The target was an outer membrane beta-barrel protein from Niabella.

Target sequence: MTKKYLLLTIAIACCYPSHAQIFEPDYSKLRVAVSGGYAYRLGKKPSGDPYFRDISQGPVFNAGLIYFFNSKHGLGADYSLFSTAGSLASPSVLSNIKIAYFGASYHFRQPVFNEKAEWLSGIGVGYIGYRDQGWIDRVEGTIKGGSVGTFLATGIDFKIVKGLSAGIDINLYGGSLSSITRNGSTTELEGDNRESLTRVESVAGLRYNF

Starting antibody Fv, with heavy (H:) and light (L:) chains each numbered sequentially: VH: EVQLVESGGGLVQPGGSLRLSCAASGFTYLLRIIHWVRQAPGKGLEWVGWIIFGVDSTDYADSVKGRFTISADTSKNTAYLQMNSLRAEDTAVYYCARNQIALDYWGQGTLVTVSS VL: DIQMTQSPSSLSASVGDRVTITCRASQDIRSLLAWYQQKPGKAPKLLIYSASSLQSGVPSRFSGSGSGTDFTLTISSLQPEDFATYYCQQNFKRPPTFGQGTKVEIK

All structures and binding effects described here were computed, and only experiments could confirm them.

In the first step, H:N99Q/H:Q100N left the binder's predicted hold on the target tighter than at the start. Both swaps lay in CDR-H3. H:Gln99 kept the hydrogen bond that asparagine had made to the backbone of target Ser90 (unprefixed residues belong to the target). The shorter H:Asn100 still packed against Asp49 and Phe52 and added a hydrogen bond to Asp49, while L:Asn91 began to touch Ser90 and bond to its backbone. The new lengths may have positioned the amides better, and the pair became the incumbent, the best design so far.

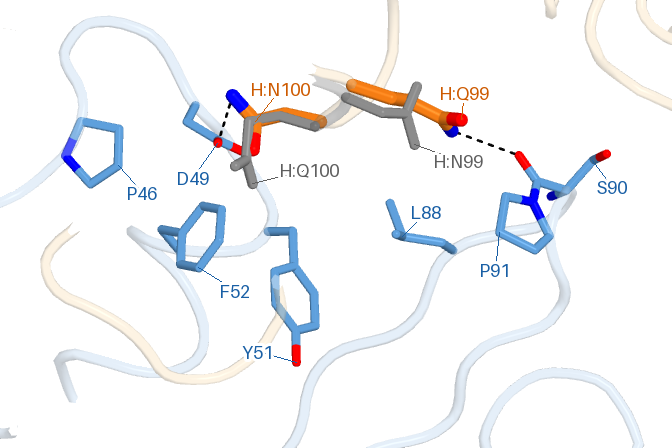
H:N99Q and H:Q100N near target Asp49, Phe52 and Ser90, with old side chains gray, new ones orange and target residues blue. Throughout, dashed lines are the polar contacts of just the one model drawn; the text goes by what most predictions agree on, which may be fewer bonds.

With H:Y29E/H:L30A/H:R98Y, the predicted interaction was undermined. In CDR-H1, H:Tyr29 had rested against Arg41, Lys45, Phe52 and Ile55, and H:Leu30 against Tyr130, Ile180 and Glu195. H:Arg98 in CDR-H3 had only grazed Pro46 and Phe52. The variant could not be placed reliably, so its contacts were unknown. Replacing a ring with a carboxylate and trimming leucine to a methyl group plausibly cost hydrophobic packing. The incumbent stayed.

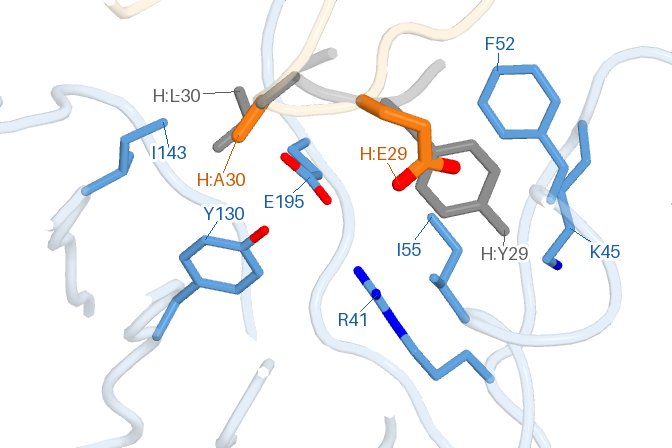
H:Y29E and H:L30A with target Lys45, Phe52, Ile55, Tyr130 and Glu195.

The next step examined H:Q99D alone. Predicted binding was greatly diminished, and the swap was rejected. Again no dependable pose emerged. Asparagine and glutamine had both bonded to the Ser90 backbone from this position, and both can donate a hydrogen bond. Charged aspartate cannot, and is costly to remove from water, which may explain the loss.

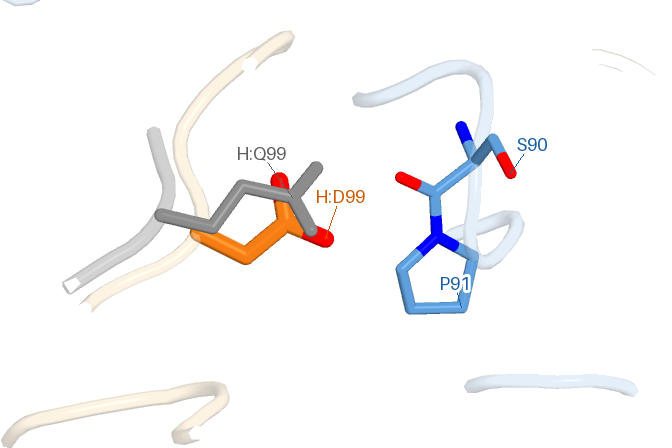
H:Q99D beside target Ser90 and Pro91.

The binder was then altered by H:N100E/H:I101A/L:F92Y, and its computed grip was greatly tightened. H:Glu100 gave up Asp49, bonded to Ser47 and stayed against Phe52. Its CDR-H3 neighbor, H:Ala101, packed against Asp49, whereas isoleucine had met Pro50. In CDR-L3, L:Tyr92 only brushed Ala89 and Ser90, much as phenylalanine had brushed Ser90. Elsewhere, H:Thr28 gained hydrogen bonds with Lys44 and Lys45, and H:Tyr29 settled against Lys44. A less bulky CDR-H3 may have let CDR-H1 seat better along that target loop. All three swaps entered the incumbent.

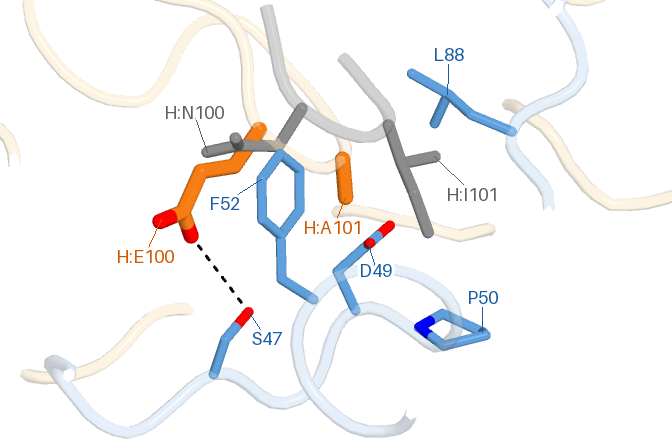
H:N100E and H:I101A among target Ser47, Asp49, Pro50 and Phe52.

The reversion L:Y92F left the predicted hold about as it was. Either ring made only glancing contact with Ala89 and Ser90. The hydroxyl therefore seemed dispensable, which pointed to the heavy-chain pair as the source of the preceding gain. The incumbent kept tyrosine.

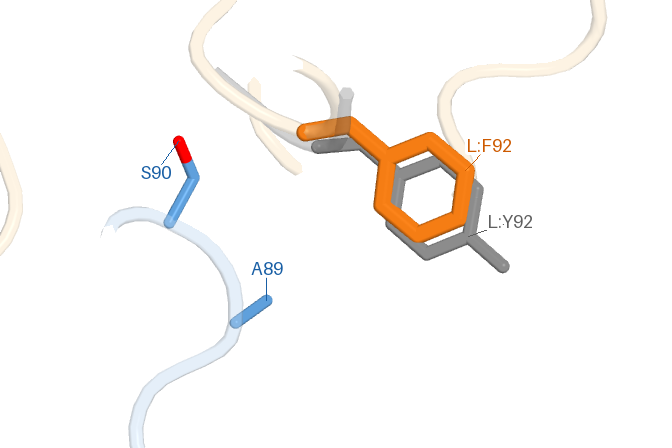
L:Y92F next to target Ala89 and Ser90.

Owing to H:T28A/H:L30I/H:L31Y, all in CDR-H1, the modelled interaction was undermined. H:Ala28 retained its main-chain bond to Lys44 but lost threonine's packing there and its bond to the Lys45 backbone. H:Ile30 preserved leucine's contacts, adding Ile143 and a main-chain bond to Glu195. H:Tyr31 left the hydrophobic patch of Tyr51, Phe52 and Val93 to bond with Asp132 and lie against Ile136 and Ile143. The new contacts apparently did not repay those surrendered, and the set was discarded.

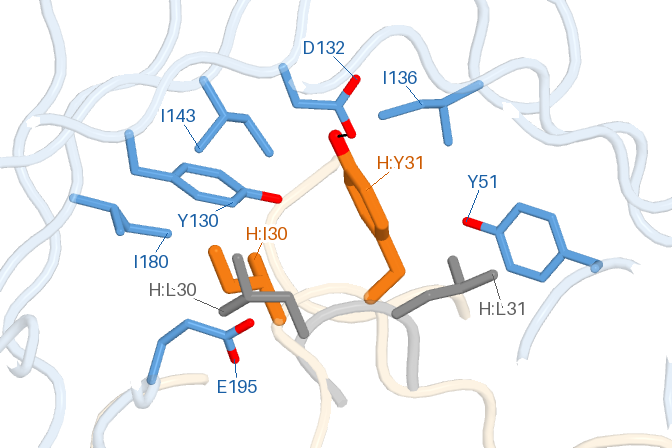
H:L30I and H:L31Y with target Tyr51, Tyr130, Asp132, Ile136 and Ile143.

When H:E100G/L:R94S was examined, predicted binding was diminished. Glycine lost the Ser47 bond and scarcely reached Phe52. In CDR-L3, L:Ser94 made a main-chain bond to Ser90 but forfeited arginine's salt bridge with Asp137, while also removing a positive charge near Arg138. The bonds from CDR-H1 to the Lys44 loop were rearranged as well. Either shortened side chain could have been responsible, and neither swap was kept.

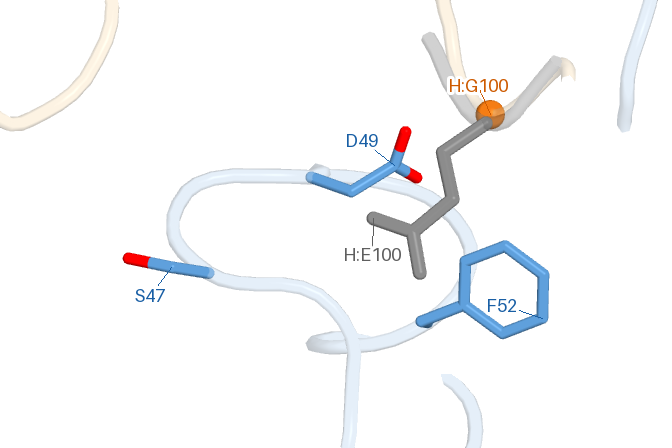
H:E100G near target Ser47, Asp49 and Phe52.

The single swap H:A102G altered CDR-H3, and the binder's predicted grip was thereby tightened. Neither alanine nor glycine touched the target consistently, although H:Leu30 gained packing against Leu189. The effect was presumably indirect, since glycine permits backbone angles that could help a loop settle. This variant became the incumbent.

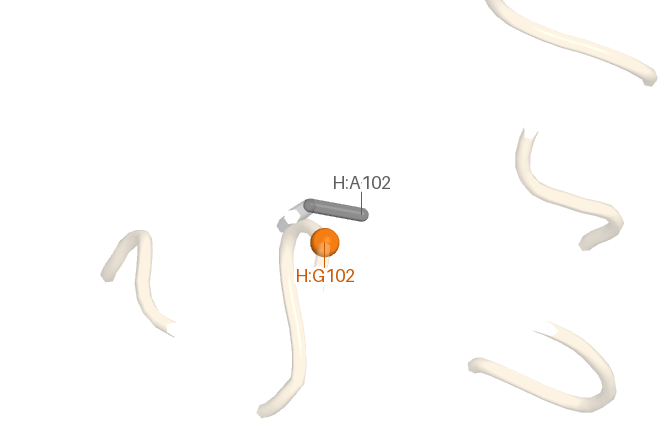
H:A102G, with no target residue close enough to be drawn.

H:T28Q/L:N91T left the computed hold looser than the incumbent's. H:Gln28 maintained the contacts with Lys44 and also touched Lys45 and bonded to its backbone. In CDR-L3, L:Asn91 had packed against Ser90 and bonded to both its side chain and backbone, whereas the shorter, branched threonine merely skimmed Ala89 and Ser90. That loss may have contributed, but the swaps were not separated, and both were dropped.

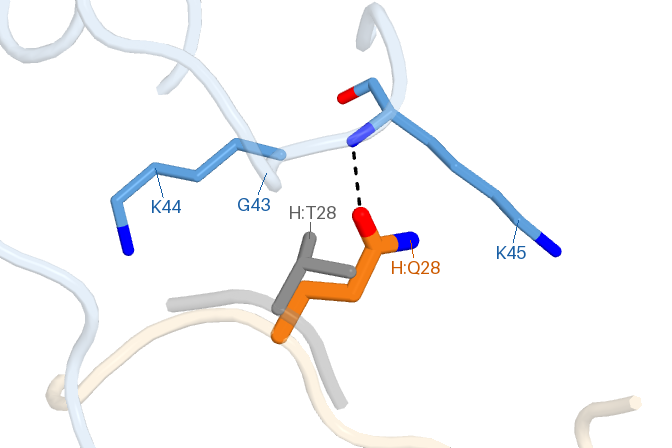
H:T28Q alongside target Gly43, Lys44 and Lys45.

With H:Y29G/L:S50G/L:N91G, the predicted interaction was undermined. H:Tyr29 had packed against Lys44, Phe52 and Ile55 and bonded to the Lys45 backbone, but glycine kept only faint contact with Lys44 and Glu195. L:Gly91 lost the Ser90 bonds, and H:Leu30 slipped off Ile143. Position L:50 in CDR-L2 had no lasting contact in either form. Removing the ring was a likely cost, consistent with the earlier variant containing H:Y29E. The incumbent stood.

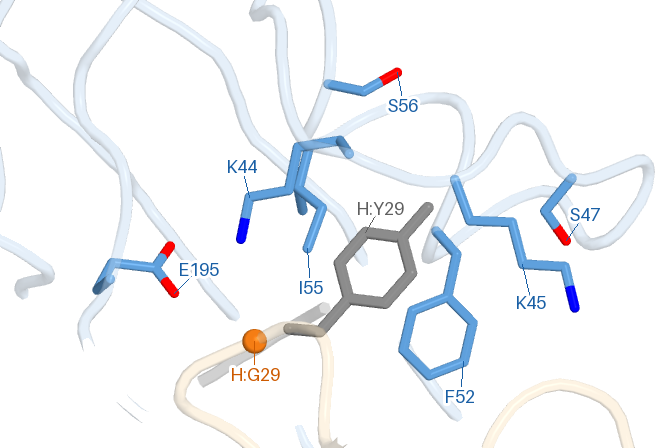
H:Y29G with target Lys44, Lys45, Phe52, Ile55 and Glu195.

Next H:R32Y/H:E100I/L:L32V was examined, and modelled binding was greatly diminished. H:Tyr32 in CDR-H1 lost arginine's slight contact with Asn193, and L:Val32 in CDR-L1 lost leucine's with Ala89. H:Ile100 still met Phe52 and added Asp49, placing a nonpolar group by a carboxylate. These local changes hardly explained so large a drop. However, H:Thr28 and H:Tyr29 also lost hydrogen bonds to Lys44 and Lys45, suggesting that CDR-H1 had been unseated. The swaps were rejected.

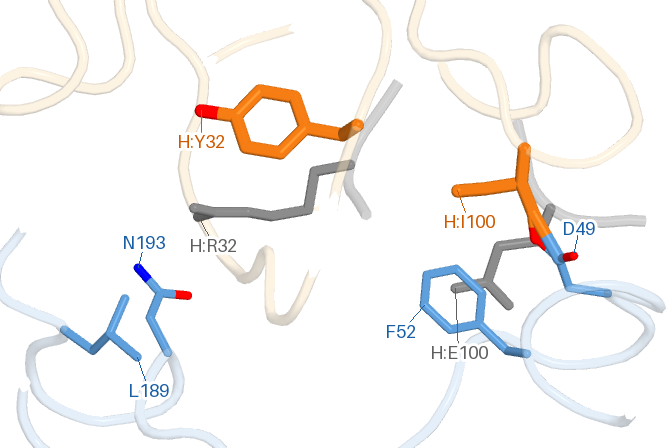
H:R32Y and H:E100I with target Asp49, Phe52, Leu189 and Asn193.

The binder was altered by H:F27H/L:Y92G/L:R94W, which loosened its predicted grip. In CDR-H1, H:His27 grazed Asp192 just as phenylalanine had. L:Gly92 and L:Trp94 made no stable contact, and L:Asn91 stopped packing against Ser90. The salt bridge to Asp137 vanished, and the similarly charged H:Asp59 now lay near that carboxylate. As with L:R94S, an uncompensated negative charge offered a plausible explanation. The incumbent was retained.

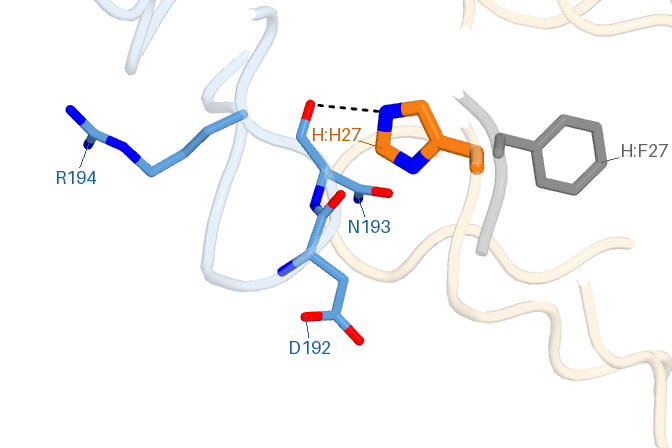
H:F27H near target Asp192, Asn193 and Arg194.

H:T28Y/H:L30V left the predicted hold looser than the incumbent's and was not carried forward. H:Tyr28 preserved the Lys44 contacts and extended to Lys45. H:Val30 still touched Tyr130, Ile143 and Glu195 but no longer reached Ile180 or Leu189. Being a carbon shorter than leucine, it probably underfilled this largely hydrophobic site, though a cost from the bulky tyrosine could not be excluded.

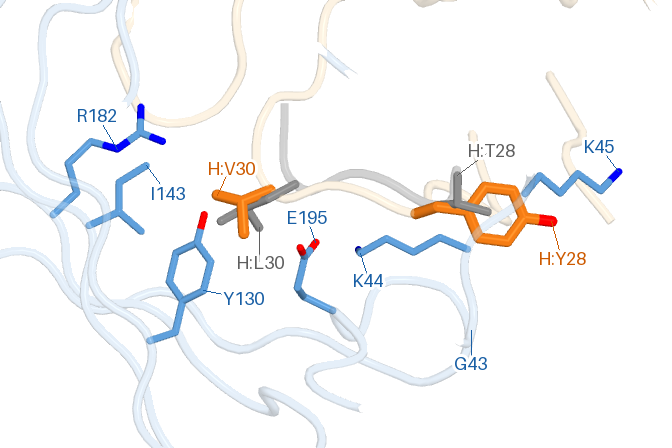
H:T28Y and H:L30V with target Lys44, Lys45, Tyr130, Ile143 and Glu195.

Owing to H:R32K/H:G54I/L:N91Y, the computed interaction was reinforced. H:Lys32 formed a hydrogen bond to Asn193, which arginine had only brushed. In CDR-H2, where glycine had made no regular contact, H:Ile54 packed against the strand residues Ile143 and Ile180, while H:Leu30 released Ile143. L:Tyr91 lost the Ser90 bonds and touched that residue only lightly. Those bonds were thus not essential, which tempered the reading of L:N91T and L:N91G. The new hydrophobic packing and lysine bond may have outweighed their loss, and the three swaps entered the incumbent together.

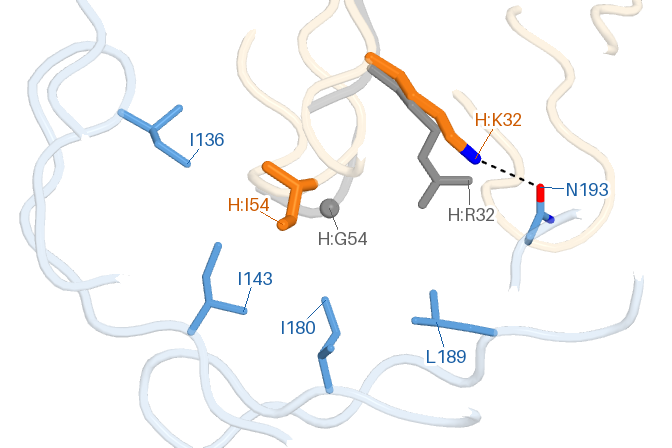
H:R32K and H:G54I with target Ile136, Ile143, Ile180 and Asn193.

This design was the best overall, with a confidently modelled interface and far stronger predicted binding than the start. It carried H:R32K/H:G54I/H:N99Q/H:Q100E/H:I101A/H:A102G/L:N91Y/L:F92Y.

Final sequences: VH: EVQLVESGGGLVQPGGSLRLSCAASGFTYLLKIIHWVRQAPGKGLEWVGWIIFIVDSTDYADSVKGRFTISADTSKNTAYLQMNSLRAEDTAVYYCARQEAGLDYWGQGTLVTVSS VL: DIQMTQSPSSLSASVGDRVTITCRASQDIRSLLAWYQQKPGKAPKLLIYSASSLQSGVPSRFSGSGSGTDFTLTISSLQPEDFATYYCQQYYKRPPTFGQGTKVEIK

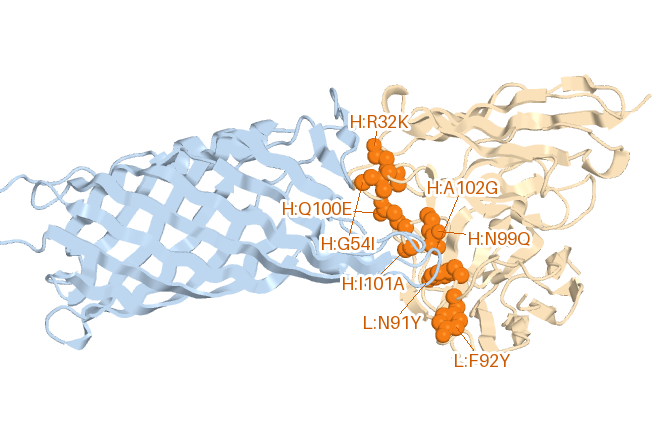
The final complex, with the target pale blue, the binder pale orange and side chains that differ from the start shown as orange spheres.

Taken together, the predictions favored hydrophobic coverage of two target patches. The helical patch around Tyr51, Phe52 and Ile55 suited an aromatic ring at H:29 and leucine at H:31. The patch of Tyr130, Ile143, Ile180 and Leu189 suited leucine at H:30 and isoleucine at H:54. Between them lay the prospect of further packing on Pro91 and Ile136, supplied by the untested H:Ile33, H:Trp50, H:Ile52 and H:Val55. The favored polar partners were threonine at H:28 for the Lys44 loop, lysine at H:32 for Asn193, a neutral amide at H:99 for the Ser90 backbone and arginine at L:94 for Asp137. In CDR-H3, the predictions preferred glutamate at H:100 against Phe52, followed by small residues at H:101 and H:102, while either phenylalanine or tyrosine served at L:92.

The clearest thing to avoid was aspartate at H:99. Predicted binding also fell in variants that removed the H:29 ring, shortened H:30, put tyrosine at H:31 or H:32, put glycine or isoleucine at H:100, or neutralized L:94, although each of these changes was judged only in combination with others.